Engineer: The target is an ATPase from Candidatus Manganitrophus noduliformans: MRKPGGERITHWLGLQKEYLHDTYKARGKPASPTVCPECGAIFRRGRWSWGVRPAGANEESCPACHRIRDRYPAGILHLSGPFFKAHKEEILNLVRHKEAEAKREHPLCRIMTVAEDEFGVIVTTTDTHLPRRIGEALWHAYHGELDLHYGQDPRLIRMNWKA

The starting minibinder is: GPEPIYEVEVLHIDPSGKASRLRFPLTARRAAELAALVEASPDASVEEFLARLRAGGYEYEPIR

A model of the two together, with the target as the first chain:
Amino acid sequence: MRKPGGERITHWLGLQKEYLHDTYKARGKPASPTVCPECGAIFRRGRWSWGVRPAGANEESCPACHRIRDRYPAGILHLSGPFFKAHKEEILNLVRHKEAEAKREHPLCRIMTVAEDEFGVIVTTTDTHLPRRIGEALWHAYHGELDLHYGQDPRLIRMNWKA
Amino acid sequence: GPEPIYEVEVLHIDPSGKASRLRFPLTARRAAELAALVEASPDASVEEFLARLRAGGYEYEPIR
């Protein structure tokens, strides 16, 4: 039961079998073409992409912008440890660089929030793949310990990197 | 028999960029009440959020 609204995760219980499907994927696809008015991503032929806005496109928020509005991430990456704390700015620059790469290829892959807790930094994402992509980049650059965890809600990915 | 206890996790991030990750052992009913409190607290500071949790009688652990 986690529904972070970006940052406040509360929904999960076994009573919520109906939420096994991702609520941010439309039951029906948007009309083709559709443009997200918040970010400009274009839905055509079953996928979101960047490009020139088509004439006469419908308007509908993309899943990533919808999650951002609702503060409901699909992924969480936690960065901690003494090496992280000593090189925080450098590591966060790599994190944002990896996001930029992913977002160019996949408009729905974004960081939502970067926040500090008592153990380090939490990075939340609109997709389930970005935490692993960043975590692997950090492991390749600095090693440390990389750990993937699925909570009681399998639609939420948690990646921990400690160094 | 006794009502099931679930482990509920909450991630709260306030507008200043501070976060708290918490775990709660709760019944379904208390979890629903917590969900409503969370949805009512989108802009509370971490300190205010924790105070609301204590006022509501919630017991919790930080998640590492």

Analyst: Every structure and change in binding here is computed rather than measured.

Engineer: In the binder's first strand, Ile13 rests against target Thr113 and Ala115; in its second, Ala19 shares a backbone hydrogen bond with target Glu116. Is Ile13→Ala with Ala19→Lys favourable for binding?

Analyst: No, it is predicted to be highly unfavourable, with no reliable placement on the target. Shrinking isoleucine probably removes nonpolar contact, though the lysine may contribute. The starting design remains the reference.

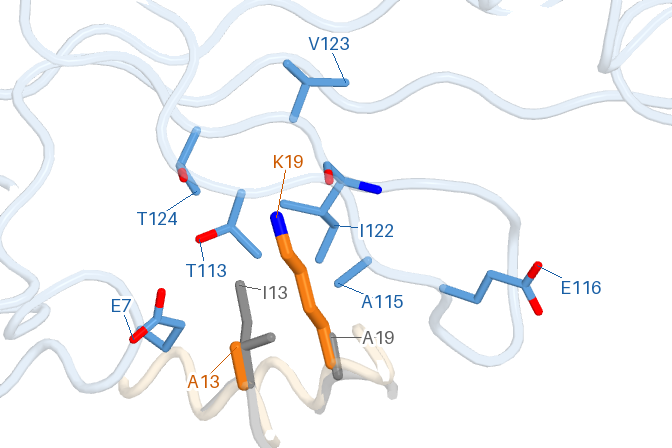
Ile13→Ala and Ala19→Lys are overlaid on the reference pose near target Thr113, Ala115 and Glu116, with old side chains gray, new ones orange and target residues blue. Each close-up shows one of several predicted models, with close polar atoms joined by dashes; the text counts only contacts that most of the models share.

Engineer: On strand one, Glu9 forms a salt bridge with target Arg158, and Leu11 meets target Ile76 and Ile122. Does Glu9→Met with Leu11→Phe strengthen or weaken binding?

Analyst: It is predicted to weaken it, and the pose is uncertain. Methionine cannot keep the salt bridge, and phenylalanine may crowd the isoleucines.

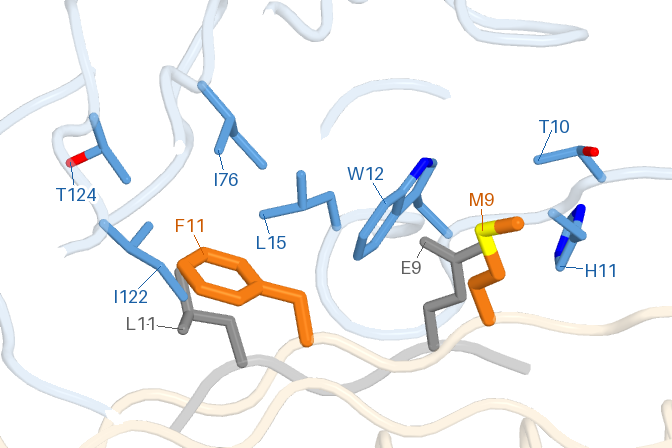
Glu9→Met and Leu11→Phe appear with target Trp12, Ile76 and Ile122.

Engineer: Nearby, binder Val8 touches target Trp12. Does Val8→Leu with Leu11→Pro compromise binding?

Analyst: Yes, severely in the prediction, leaving no dependable pose. Proline lacks a backbone amide hydrogen and may distort the strand.

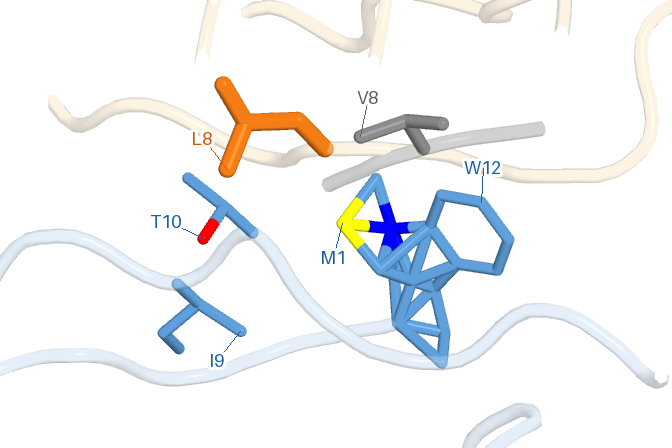
Val8→Leu is overlaid on the reference pose near target Thr10 and Trp12.

Engineer: On strand two, Arg21 lies against target Ile122, near the target's likewise positive Arg158. Should I expect Leu11→His with Arg21→Lys to leave binding intact?

Analyst: Expect a large change for the worse, with placement unresolved. Polar histidine probably suits the isoleucines poorly, and lysine keeps the like charge.

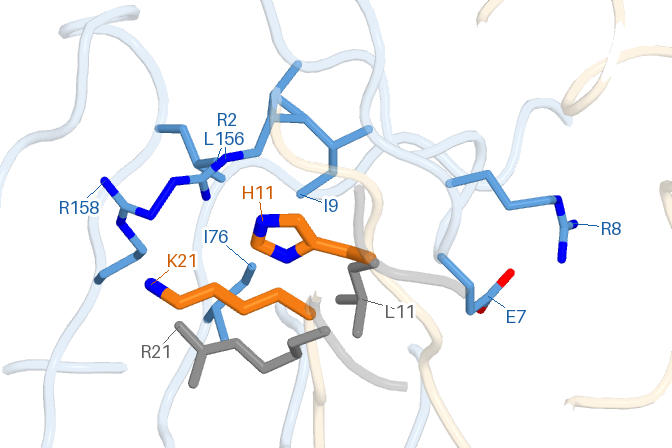
Leu11→His and Arg21→Lys are overlaid on the reference pose near target Ile76 and Arg158.

Engineer: Ala32 and Val38, in the binder's first helix, have no consistent target contact. Are Ala32→Arg and Val38→Ala likely to reinforce the interaction?

Analyst: Yes, it is predicted to be reinforced, so this candidate becomes the reference. The binder shifts: Ala38 meets target Gly14, Tyr6 reaches target Glu7, and Glu9 reaches target Thr10. Arg32 finds no stable partner. The smaller alanine may allow a closer approach, but neither substitution is isolated.

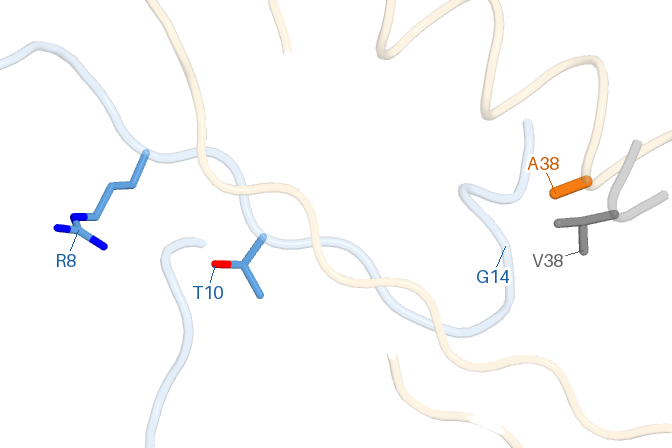
Val38→Ala appears with target Arg8, Thr10 and Gly14.

Engineer: On strand two, Gly17 pairs its backbone with target Glu116, while Ser20 has no regular partner. Is Gly17→Lys with Ser20→Ala an upgrade?

Analyst: No, it is a major predicted downgrade, without a trustworthy pose. The contacts don't explain why.

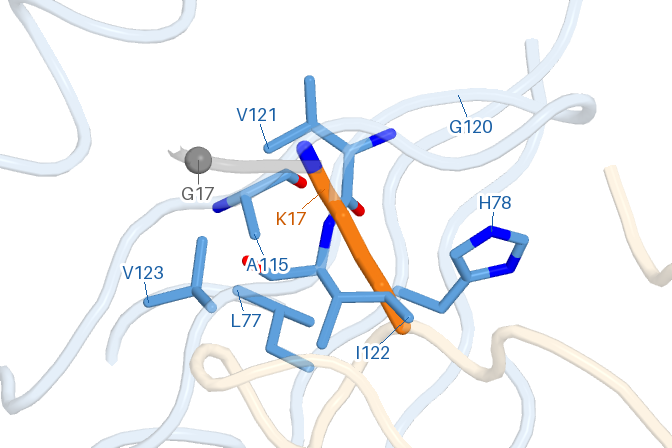
Gly17→Lys is overlaid on the reference pose near target Ala115 and Ile122.

Engineer: Binder Ile13 contacts target Thr113 and Ala115, and helix residue Ala35 contacts target Leu15. Is Ile13→Leu with Ala35→Leu favourable?

Analyst: No, it is modelled as unfavourable. Leu13 keeps Thr113 but loses Ala115, while Leu35 meets the target's Leu13 instead. Isoleucine's shape may fit better, or the bulkier helix may interfere.

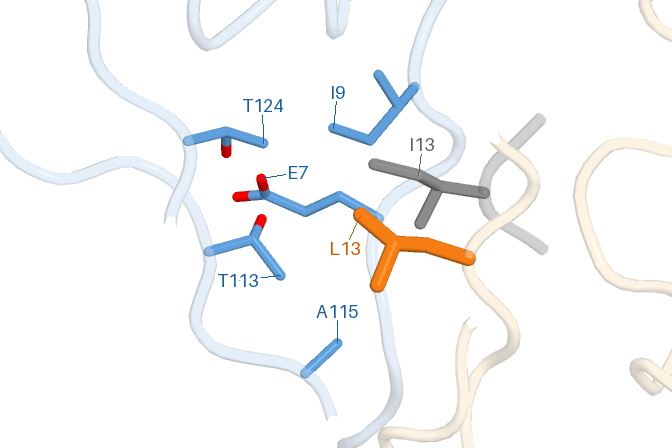
Ile13→Leu appears with target Thr113 and Ala115.

Engineer: Binder Glu9 touches target Thr10, bonds backbone to backbone with target His11 and Trp12, and pairs with target Arg158. Does Glu9→Val with Ala35→Ser strengthen or weaken binding?

Analyst: It is predicted to weaken it. The pose moves, Val9 holds no steady contact, and Ser35 meets target Trp12. Binder Tyr6 loses target Glu7, and binder Glu7 loses its backbone bond to target Ile9. The salt bridge may have helped anchor this strand.

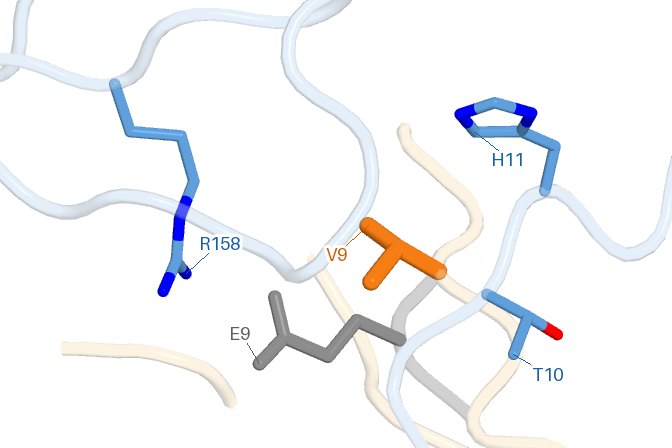
Glu9→Val appears with target Thr10, His11 and Arg158.

Engineer: Helix residue Ala31 grazes target Leu15, and loop residue Ile63 grazes target Phe119. Does Ala31→Leu with Ile63→Val compromise binding?

Analyst: Yes, according to the prediction. Val63 still brushes Phe119, but Leu31 has no stable contact, and binder Tyr6 and Glu7 lose contacts along target residues 7 to 9. The larger leucine may cause the accompanying shift.

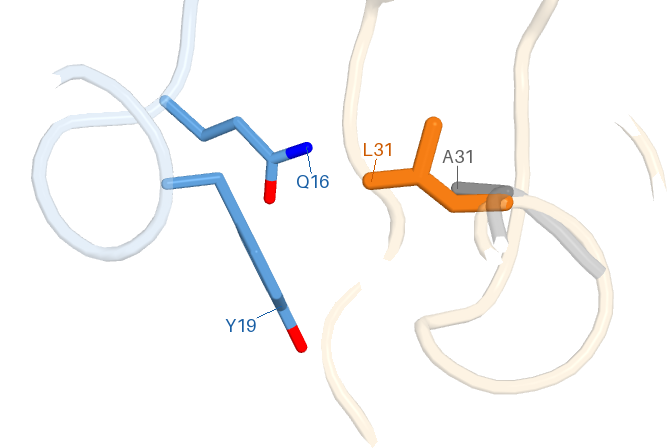
Ala31→Leu appears near target Gln16 and Tyr19, with the old binder overlaid on the new pose.

Engineer: Binder Val8 now rests on target Leu15, while Lys18, on strand two, skims target Ala115 and Glu116. Should Val8→Ile with Lys18→Asn leave binding intact?

Analyst: No, predicted binding becomes much worse, and the pose is unreliable. Position 8 may have little spare room, or asparagine may destabilise strand two.

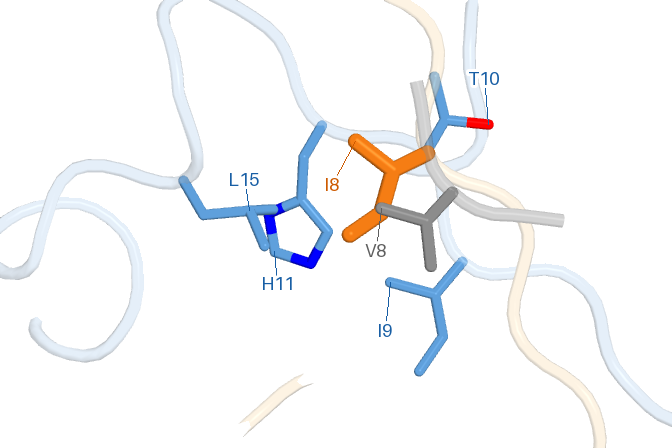
Val8→Ile is overlaid on the reference pose near target His11 and Leu15.

Engineer: On strand one, Tyr6 lies along target Glu7, Arg8 and Ile9, and Glu9 holds its salt bridge. Is Tyr6→Asn with Glu9→Arg likely to reinforce the interaction?

Analyst: No, it is predicted to undermine it badly, with no clear placement. Arginine probably repels target Arg158, and asparagine gives up the aromatic surface.

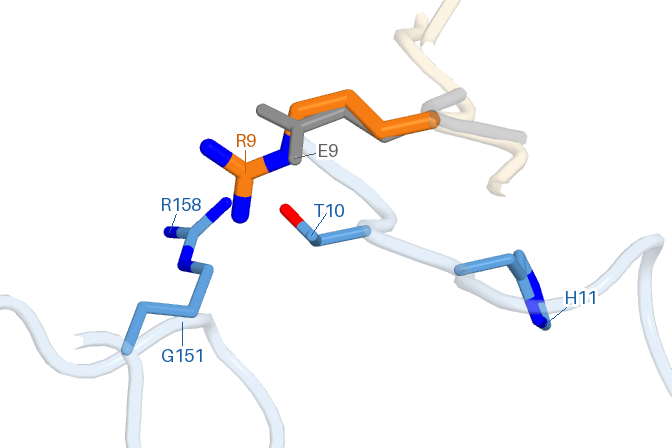
Glu9→Arg is overlaid on the reference pose near target Thr10 and Arg158.

Engineer: Binder Arg21 still touches target Ile122, and Ala31 just reaches target Leu15. Is Arg21→Lys with Ala31→Asn an upgrade?

Analyst: No, it is a steep computed downgrade, with the pose in doubt. Lysine stays positive near target Arg158, and asparagine, less suited to helices than alanine, may disturb the fold.

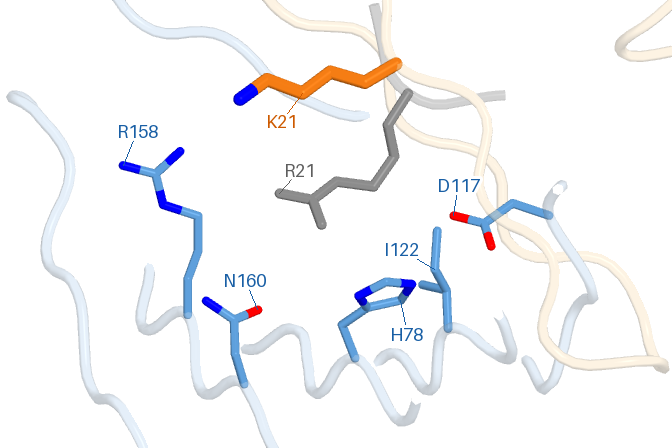
Arg21→Lys is overlaid on the reference pose near target Ile122 and Arg158.

Engineer: In the binder's loops, Pro42's backbone hydrogen-bonds to target Arg71, and Ile63 lightly touches target Phe119. Is Pro42→Arg with Ile63→Lys favourable?

Analyst: No, the prediction is unfavourable. Arg42 keeps that bond and adds one to target Asp70's backbone, but sits against positive Arg71. Lys63 forms a salt bridge with target Glu118, while the binder moves and its Pro62 and Arg64 leave Phe119. Repulsion and lost packing probably outweigh the new bonds.

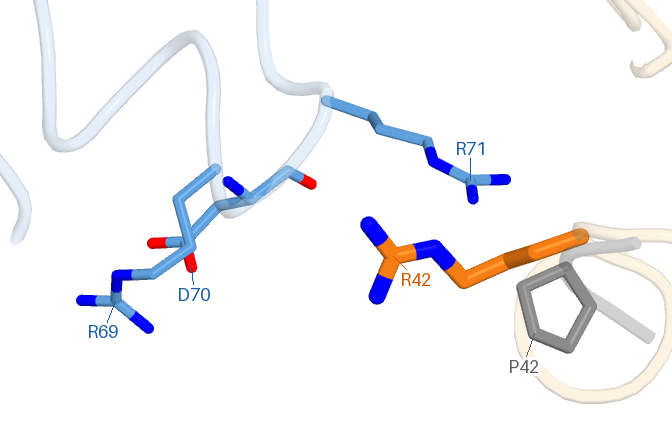
Pro42→Arg appears with target Asp70 and Arg71.

Engineer: On strand one, Val10 pairs its backbone with target His11; loop residue Pro62 leans on target Phe119. Does Val10→Met with Pro62→Ala strengthen or weaken binding?

Analyst: It is predicted to weaken it. Ala62 retains Phe119, while Met10 trades the backbone bond for contact with target Thr10. The pose shifts, costing binder Tyr6 and Glu7 contacts. Methionine may seat the strand less well.

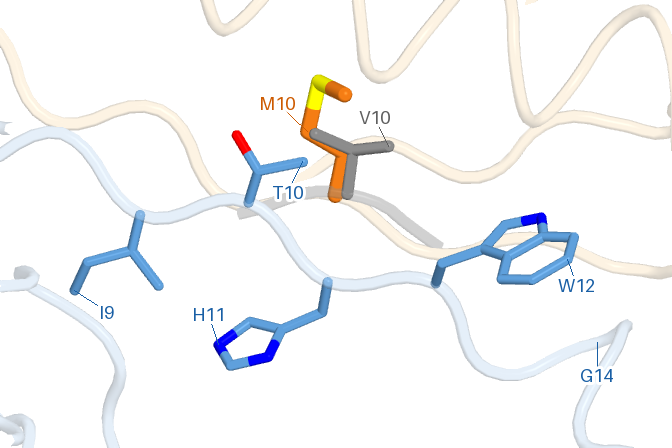
Val10→Met appears with target Thr10 and His11.

Engineer: With Val8 against target Leu15 and Lys18 skimming target Ala115 and Glu116, does Val8→Ser with Lys18→Arg compromise binding?

Analyst: Yes, the expected loss is large, and no convincing pose emerges. Small, polar serine probably cannot replace valine's packing, although arginine may also matter.

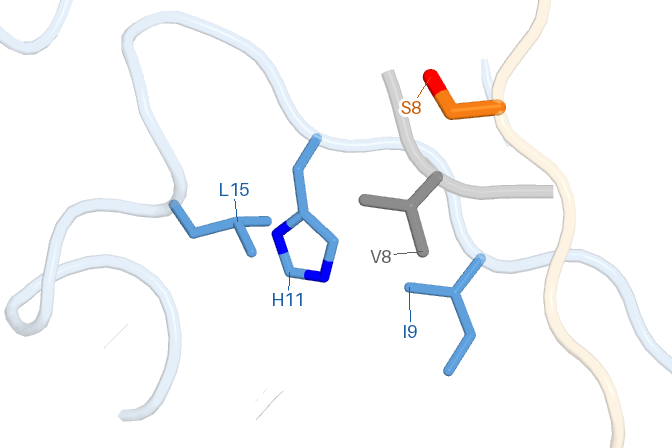
Val8→Ser is overlaid on the reference pose near target Ile9 and Leu15.

Engineer: Binder Gly17 bonds to target Glu116's backbone, and Arg21 sits by target Ile122 and Arg158. Should I expect Gly17→Lys with Arg21→Leu to leave binding intact, or change it?

Analyst: Expect a large change for the better; this candidate becomes the reference. Lys17 keeps the backbone bond and adds packing against target Thr113 and Ala115, while Leu21 keeps Ile122. As the binder resettles, Leu11 gains target Ile9 and Ile76, Ala35 gains target Trp12, and binder Tyr6 and Glu7 lose contacts.

Leucine plausibly removes repulsion while preserving nonpolar contact. Gly17→Lys fares badly alongside Ser20→Ala, so the accompanying substitution matters.

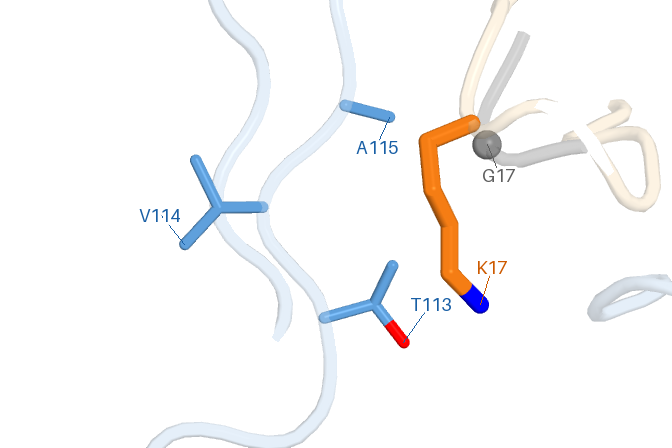
Gly17→Lys appears with target Thr113, Val114 and Ala115.

Engineer: Binder Ile13 now nestles among target Ile9, Thr113 and Ala115, and helix residue Glu39 brushes target Arg8. Is Ile13→Lys with Glu39→Val likely to reinforce the interaction?

Analyst: No, it is predicted to be greatly undermined, with no credible pose. Lysine probably puts charge into a largely nonpolar patch, and valine forfeits any attraction to Arg8.

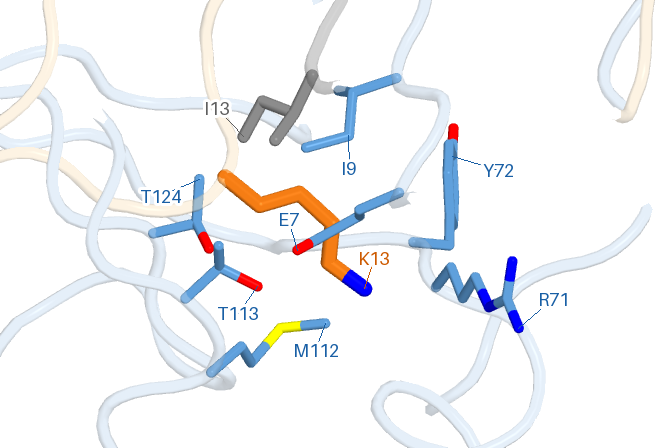
Ile13→Lys is overlaid on the reference pose near target Ile9 and Thr113.

Engineer: Which candidate is best overall?

Analyst: The one carrying Gly17→Lys, Arg21→Leu, Ala32→Arg and Val38→Ala, predicted to bind far better than the start: GPEPIYEVEVLHIDPSKKASLLRFPLTARRARELAALAEASPDASVEEFLARLRAGGYEYEPIR

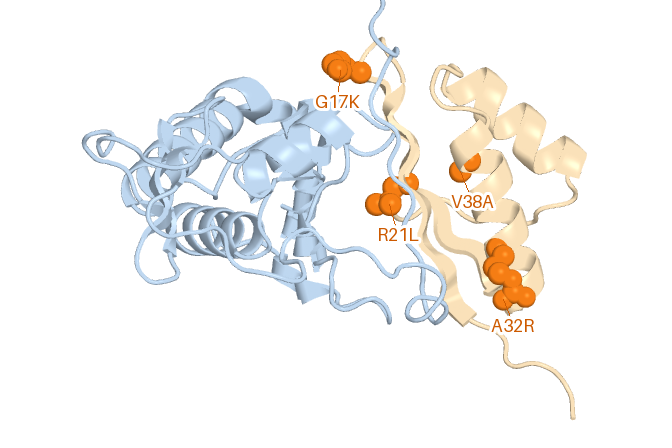
The final complex shows the target in pale blue and the binder in pale orange, with substituted side chains as orange spheres.

Engineer: What does this target want from a binder?

Analyst: The predictions favour two strands presenting aliphatic side chains: Leu11 against target Ile9, Ile76 and Ile122, Ile13 against target Ile9, Thr113 and Ala115, and Leu21 against target Ile122. Acidic Glu9 complements target Arg158, and the backbones of binder Lys17 and Ala19 pair with target Glu116. Around these, compact Val8, Ala31 and Ala35 meet target Trp12, while Pro62 and Arg64 cover target Phe119.

They disfavour positive charge at binder positions 9, 21 and 42, polar or differently shaped residues at 8, 11 and 13, extra bulk at 31 and 35, and new salt bridges that cost existing packing. Because every candidate pairs two substitutions, these preferences for individual positions remain inferences.